Interviewer: The target is a DUF192 domain-containing protein from Actinomycetota, with this sequence: MPWLLLEEKVLSSIEIGSNKSFVGQSIHSEGESEETQLVMSTKLIHTFGKVESMDFVFLDESFKILEIKTLAPSRIRFSPLKTKSIVKTNEGNALRWGVQADDILEIRS

The starting design is a 74-residue minibinder: DEEADFSEDKIIVVELGIKIASKMADYADNQGIDLNVEFDFSGHGPSVKEVIKQIGEEIDGNEELKKIFDEIVQ

Predicted starting complex, target first:
Amino acid sequence: MPWLLLEEKVLSSIEIGSNKSFVGQSIHSEGESEETQLVMSTKLIHTFGKVESMDFVFLDESFKILEIKTLAPSRIRFSPLKTKSIVKTNEGNALRWGVQADDILEIRS
Amino acid sequence: DEEADFSEDKIIVVELGIKIASKMADYADNQGIDLNVEFDFSGHGPSVKEVIKQIGEEIDGNEELKKIFDEIVQ
Repeated sequence: MPWLLLEEKVLSSIEIGSNKSFVGQSIHSEGESEETQLVMSTKLIHTFGKVESMDFVFLDESFKILEIKTLAPSRIRFSPLKTKSIVKTNEGNALRWGVQADDILEIRS
Repeated sequence: DEEADFSEDKIIVVELGIKIASKMADYADNQGIDLNVEFDFSGHGPSVKEVIKQIGEEIDGNEELKKIFDEIVQ
């Protein structure tokens, strides 16, 4: 099971997502077993099919945090330029992790 | 209303809205434009026309985005 880290601190387990149909998978969420996921299709985010807000951590190609956003249900938002991957998780987790822009994350198996 | 009961028609309309937004994102990325826009679909159940209208309204104050939007949706 992969782990998300900041400077040797384990933040969460993380599921590596595949790039599937955006709407169908997000709306139903039935195939997802982890609260925290890495998403590789990166030009926009959305929260259709959610009843609670979600945290999104936008990462560049070096896994450096570009921006952190909390998105209310039923929204579409564009990713920042240079985004290559996104950590999607439940609302409040980014704050609990203590992460901020310019932090460099790591995924370790 | 909090009852998240998605029909196939609603899924199709939401998917179309995401496809339109994705085309806008591709276009803005190619132009080096950083989009700082959020679209609100709460209370969702609209037709395709309503989704397009709502996206247009959310970017109305941004002439560059509106120009891009008009070129894409025609």

Where do the two meet?

Designer: The binder's first strand pairs with the target's backbone at I76, placing acidic side chains beside target R75 and R77. Its first helix covers a hydrophobic patch that includes target F48, I76 and F78, and forms salt bridges with target K43. All structures and outcomes here are computed, and none is measured.

Interviewer: Each step is compared with the parent, the best design so far. Is the E38→K variant a stronger binder than the starting design?

Designer: No, it is predicted to be far weaker. On the binder's strand, E38 forms salt bridges with target R75 and R77 and rests against target L71. Lysine brings a positive charge to those arginines, which probably explains why no reliable complex emerges. E38 stays.

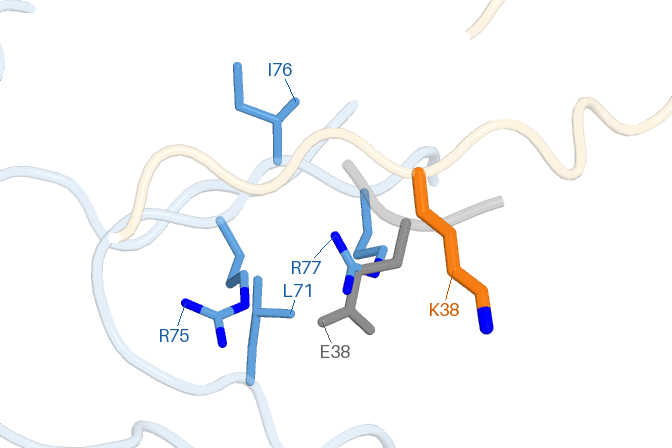
E38→K beside target L71, R75, I76 and R77, with the old side chain gray, the new one orange and target residues blue. Each close-up shows one of several predicted models, with close polar atoms joined by dashes; the description keeps to bonds found in a majority of the models.

Interviewer: If F39→Y were the only difference from the parent, would binding remain the same?

Designer: No, it would be expected to decrease. Binder F39 pairs its backbone with target I76 and lays its ring against target I76 and F78. With tyrosine, the binder's placement is uncertain. The added hydroxyl may lack a partner in these greasy surroundings, and the mutation is dropped.

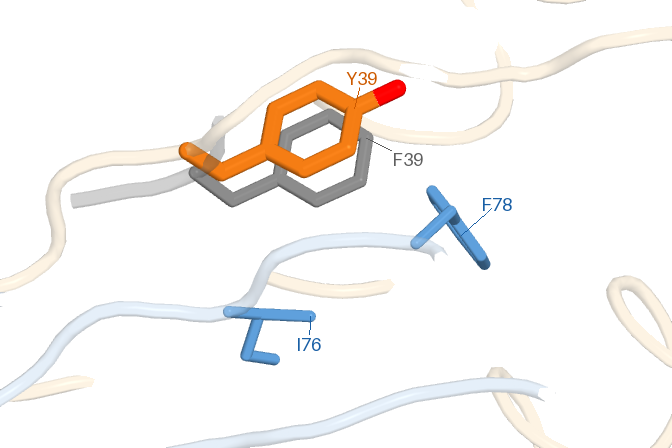
F39→Y with target I76 and F78.

Interviewer: Rate F6→Y as positive, negative or null for affinity.

Designer: Positive, by the prediction. F6, in the binder's opening loop, has no steady contact, whereas tyrosine lies against target I27 and F48 and hydrogen-bonds to the backbone of target G49. Binder A4 gains a backbone bond to that glycine too, so the hydroxyl seems to anchor the loop. This variant becomes the parent.

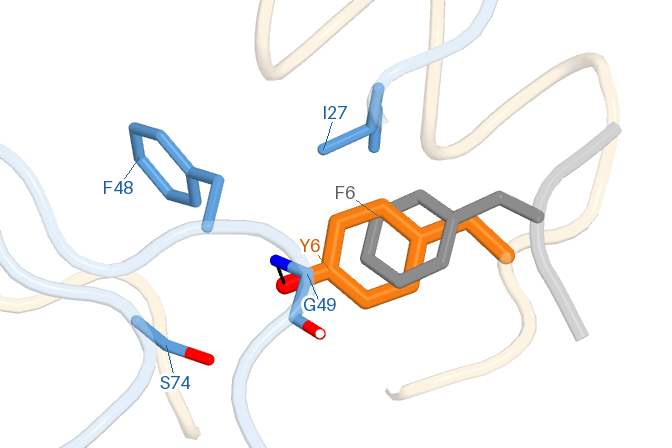
F6→Y with target I27, F48, G49 and S74.

Interviewer: Which direction does affinity move with D5→L + D29→M + F41→N?

Designer: Sharply downward in the model. In the parent, D5 grazes target H28, D29 forms a salt bridge with target K43, and F41 sits against target F48 and I76. The variant has no convincing docked position and is discarded. Losing the ring and the charge could both matter, but this step cannot separate them.

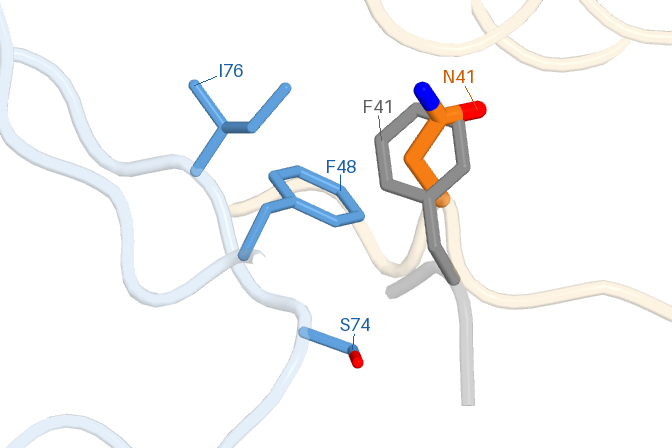
F41→N with target F48, S74 and I76.

Interviewer: Does S42→P make a stronger binder than the parent?

Designer: No, a much weaker one is predicted. Binder S42, in the loop after the strand, only brushes target P73, S74 and R75, yet proline leaves the complex ill defined. Its rigid ring may distort the neighbouring backbone bond between binder F41 and target S74. Serine stays.

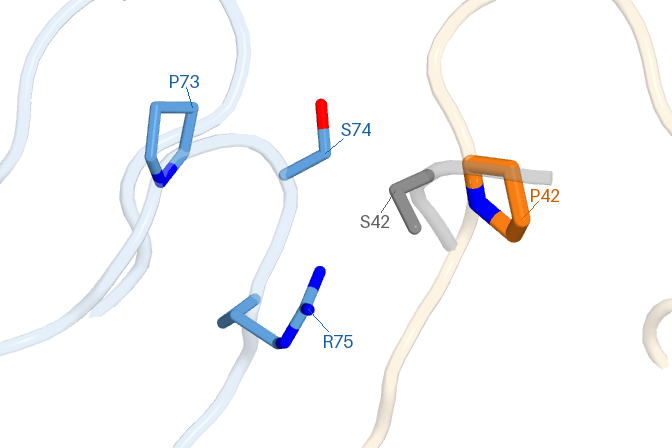
S42→P with target P73, S74 and R75.

Interviewer: With V14→L alone, would binding remain the same?

Designer: Yes, computed binding is about the same. From the first helix, V14 touches target F22, I27 and F48. Leucine keeps only the F48 contact, while binder Y6 gains a hydrogen bond to target S74. The gain and losses may cancel, and the parent is unchanged.

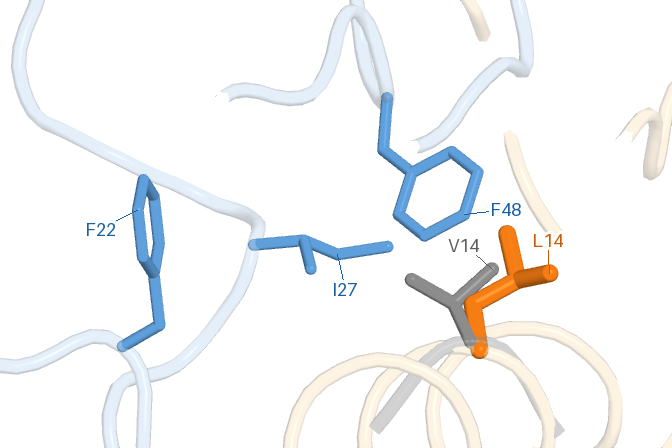
V14→L with target F22, I27 and F48.

Interviewer: How do you rate E2→K + A21→V + V37→Q for affinity?

Designer: Null, most likely, on the prediction. Binder residue 2 touches target V51 either way. Valine at helix position 21 adds target L44 to its contacts, and binder Q37 adds a backbone bond with target F78. However, target R77 loses its hydrogen bond with binder N36 and its salt bridge with binder E38, perhaps offsetting those gains. The set is not kept.

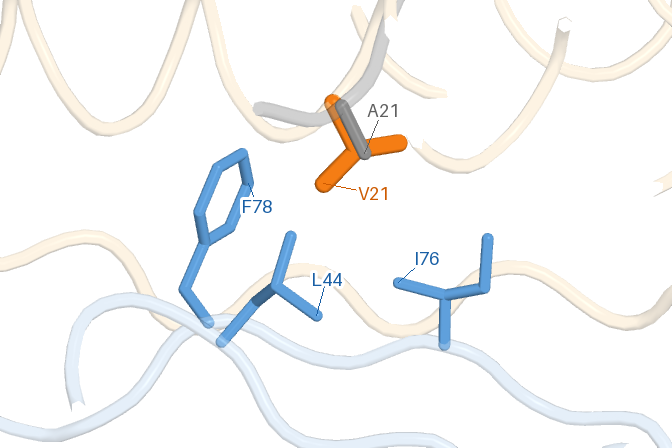
A21→V with target L44, I76 and F78.

Interviewer: Which way does affinity go with M24→Q?

Designer: Predicted affinity falls a long way. M24, on the first helix, is among the nonpolar binder side chains surrounding target F78. Glutamine is similar in length but polar, so it probably covers that ring poorly. No dependable binding mode is found, and methionine remains.

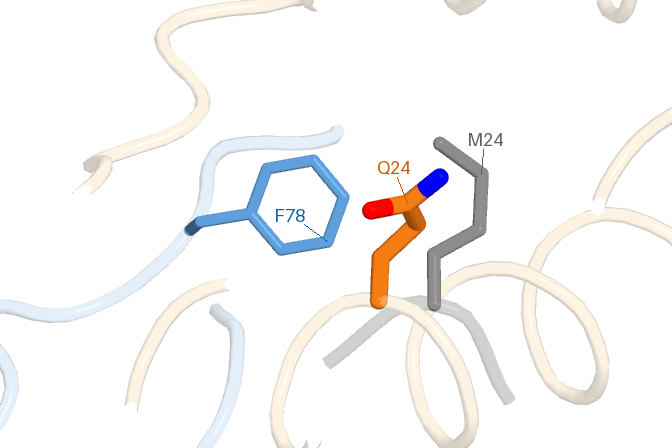
M24→Q laid onto the parent's pose, with target F78.

Interviewer: Is the V37→G variant a stronger binder?

Designer: No, it is modelled as far weaker. The binder's loop residue V37 leans on target F78. Glycine makes a backbone bond with that residue but gives up the packing, and binder V14 loses touch with target I27. Lost coverage and a looser loop plausibly outweigh the new bond. The parent stands.

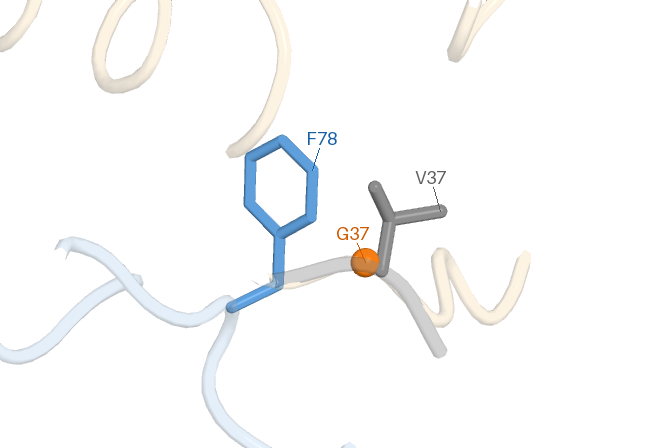
V37→G with target F78.

Interviewer: If V37→Q + D40→K + V48→K were the only differences, would binding stay the same?

Designer: No, it is predicted to increase. Binder Q37 both contacts target F78 and bonds to its backbone. On the strand, K40 still lies against target R75, although a like charge replaces the salt bridge. Binder position 48, on the second helix, has no lasting target contact before or after. These contacts don't fully explain the gain, and no single mutation can take credit. All three enter the parent.

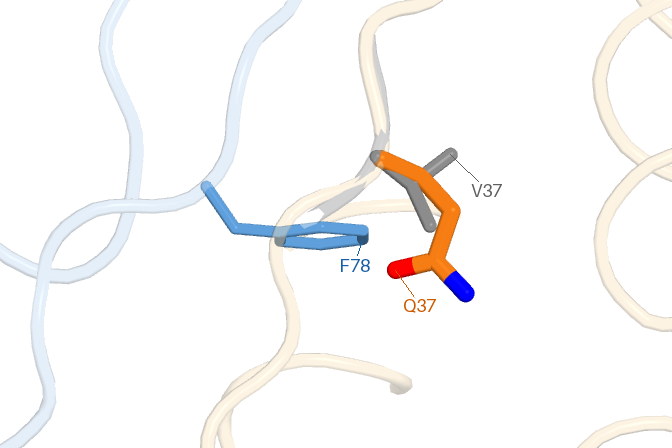
V37→Q with target F78.

Interviewer: Is V14→A positive, negative or null?

Designer: Positive for predicted affinity. Alanine gives up valine's contact with target F22 but keeps target F48. Hydrogen bonds appear elsewhere, from binder Y6, D34 and F41 to target S74, L81 and R75, respectively. Since leucine brings no benefit here, a smaller side chain may let the binder settle more comfortably. A14 is carried forward.

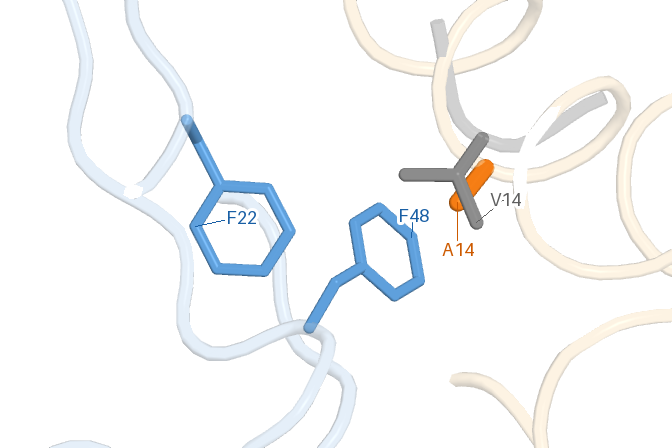
V14→A with target F22 and F48.

Interviewer: Where does affinity move with I33→E?

Designer: Downward, as computed. Either side chain in this binder loop only skims target L81. With glutamate, though, binder E38 loses its salt bridge to target R77, and the hydrogen bonds from binder Y6 to target S74 and binder F41 to target R75 disappear. The effect looks indirect, and I33 stays.

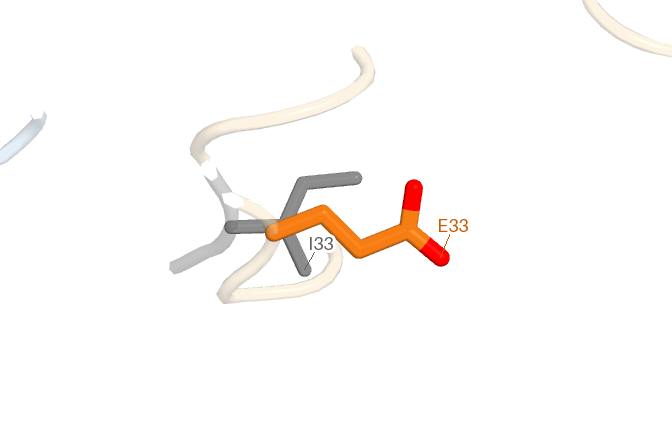
I33→E, with no target residue near enough to be drawn.

Interviewer: Does the I11→L variant bind more strongly than the parent?

Designer: No, more weakly in the prediction. I11, on the first helix, touches target I27, and leucine reaches target H28 as well. But binder Y6 loses contact with target I27, and binder D34 loses its bond to target L81. Leucine's different shape may unsettle the fit, and it is not retained.

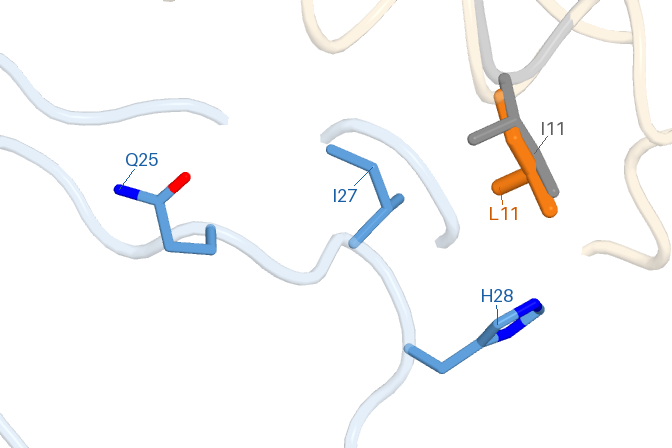
I11→L with target Q25, I27 and H28.

Interviewer: Would binding be unchanged by E2→I + I11→V + G17→D?

Designer: No, a large decrease is expected. Binder positions 2 and 11 let go of target V51 and I27, respectively, while aspartate at helix position 17 puts a charge near target F48 and I76. The binder shifts, losing the salt bridge from its E3 to target K50 and the backbone bond from its A4 to target G49. Any of the three could contribute, and none is kept.

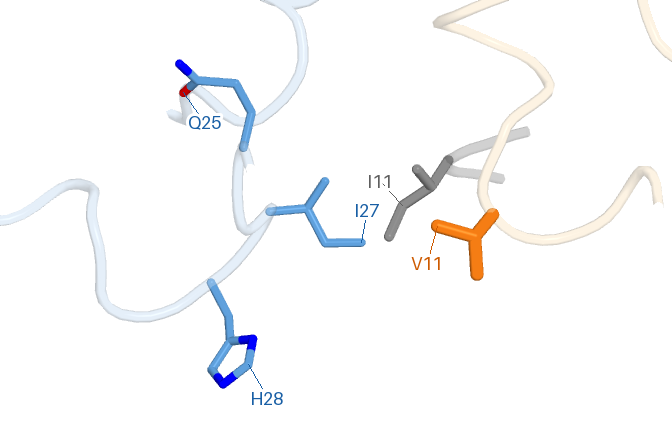
I11→V with target Q25, I27 and H28.

Interviewer: What is your rating of D1→A + A14→I + S42→Q?

Designer: Negative, according to the model. The binder's first residue loses a faint contact with target N90, and isoleucine touches target F48 just as alanine does. Binder Q42 lacks serine's backbone hydrogen bond to target S74, and binder Y6 loses its bond there too. Extra bulk at 14 may contribute, though it isn't isolated here. The parent is retained.

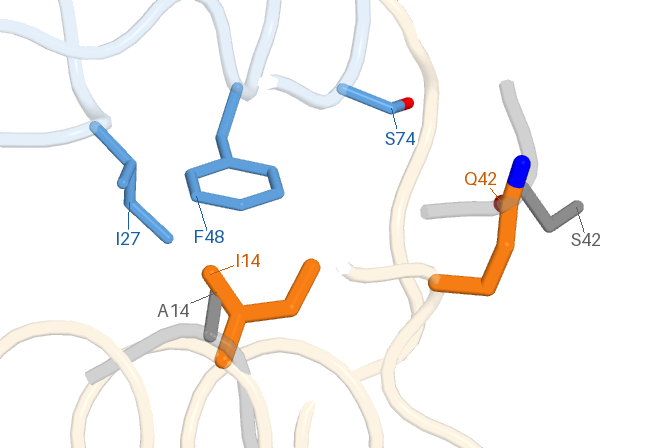
A14→I + S42→Q with target I27, F48 and S74.

Interviewer: In which direction does A28→S take affinity?

Designer: Steeply downward, the model predicts. A28, late in the first helix, hardly reaches target L81, yet serine leaves the binder without a trustworthy placement. The contacts don't explain this. Serine might weaken the helix or the binder's internal packing. Alanine stays.

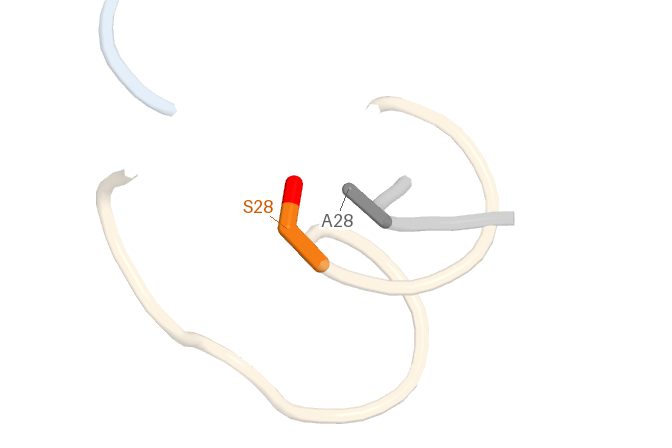
A28→S, with no target residue within drawing distance.

Interviewer: Is D5→S + A25→Q + D34→I a stronger binder than the parent?

Designer: No, its predicted binding is far weaker. Binder D5 is peripheral, but A25 fits against target K43 and F78, and binder D34 hydrogen-bonds to the backbone of target L81. The variant gives no clear bound arrangement. Glutamine may crowd the helix face, and isoleucine's side chain cannot make that bond, but their shares are unknown. The set is dropped.

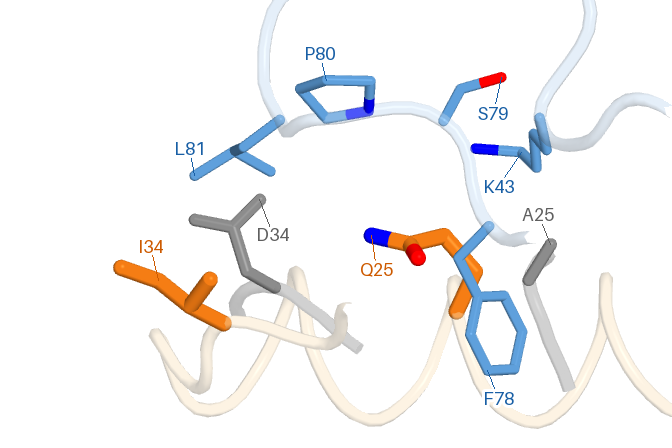
A25→Q + D34→I with target K43, F78, S79, P80 and L81.

Interviewer: If only E15→L differed, would binding hold steady?

Designer: No, computed binding would drop greatly. E15, on the first helix, has no persistent target contact, so the contacts don't account for the uncertain docking with leucine. Perhaps the charge supports the binder's own fold. E15 remains.

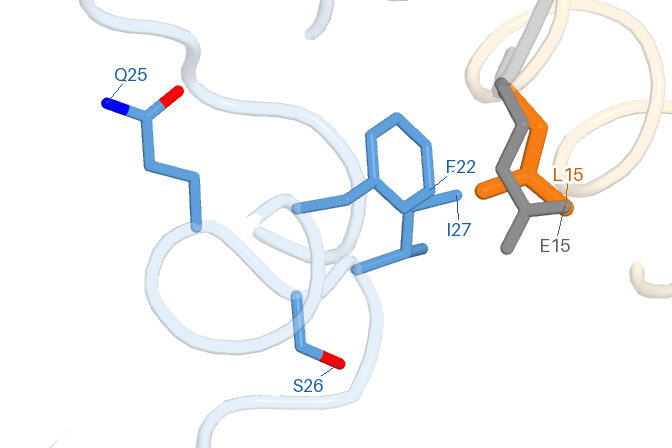
E15→L with target F22, Q25, S26 and I27.

Interviewer: Rate I33→L as positive, negative or null.

Designer: Strongly negative for predicted affinity. Leucine, like isoleucine, only grazes target L81. The variant even adds contacts, including binder I18 with target I76 and binder N36 with target R77, so the interface offers no explanation. With glutamate also worse, isoleucine's shape may matter to this loop. The mutation is not kept.

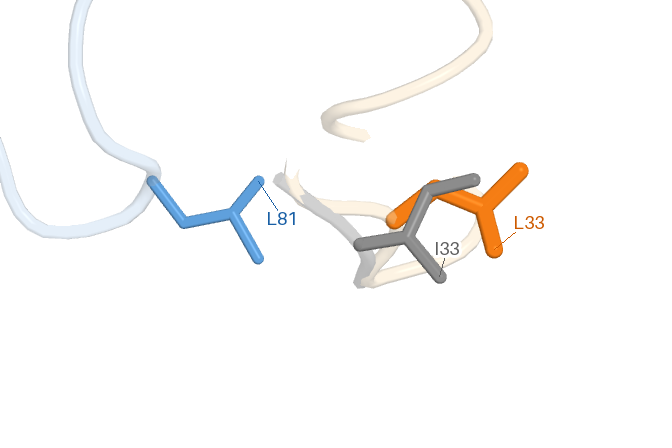
I33→L with target L81.

Interviewer: Which design comes out best overall?

Designer: The one carrying F6→Y + V14→A + V37→Q + D40→K + V48→K, which is predicted to bind far better than the starting design. Its sequence is: DEEADYSEDKIIVAELGIKIASKMADYADNQGIDLNQEFKFSGHGPSKKEVIKQIGEEIDGNEELKKIFDEIVQ

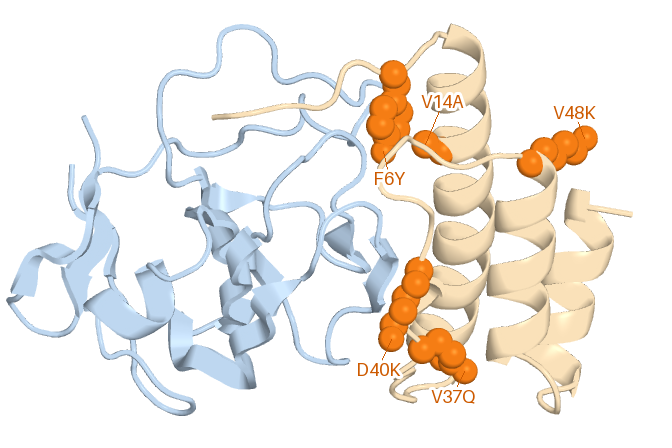
The final complex, with the target pale blue, the binder pale orange and the side chains that differ from the start as orange spheres.

Interviewer: What does this target want from a binder?

Designer: The predictions favor backbone pairing from binder F39 and F41 to target I76 and S74, with those phenylalanines covering the hydrophobic patch. They favor an acid at binder position 38, facing target R75 and R77, whereas position 40 accepts lysine, at least in combination. Target F78 is best surrounded by nonpolar side chains, here binder A21, M24, A25 and L35, with a residue at 37 large enough to pack against it.

Around target I27, F48 and G49, they favor tyrosine at binder position 6, isoleucine at 11 and a small alanine at 14. They argue against lysine at 38, added polarity at 24, 28 or 39, glycine at 37 and proline at 42. They also favor keeping binder E15 and I33, where the substitutions tried lower predicted binding despite little or no direct contact with the target.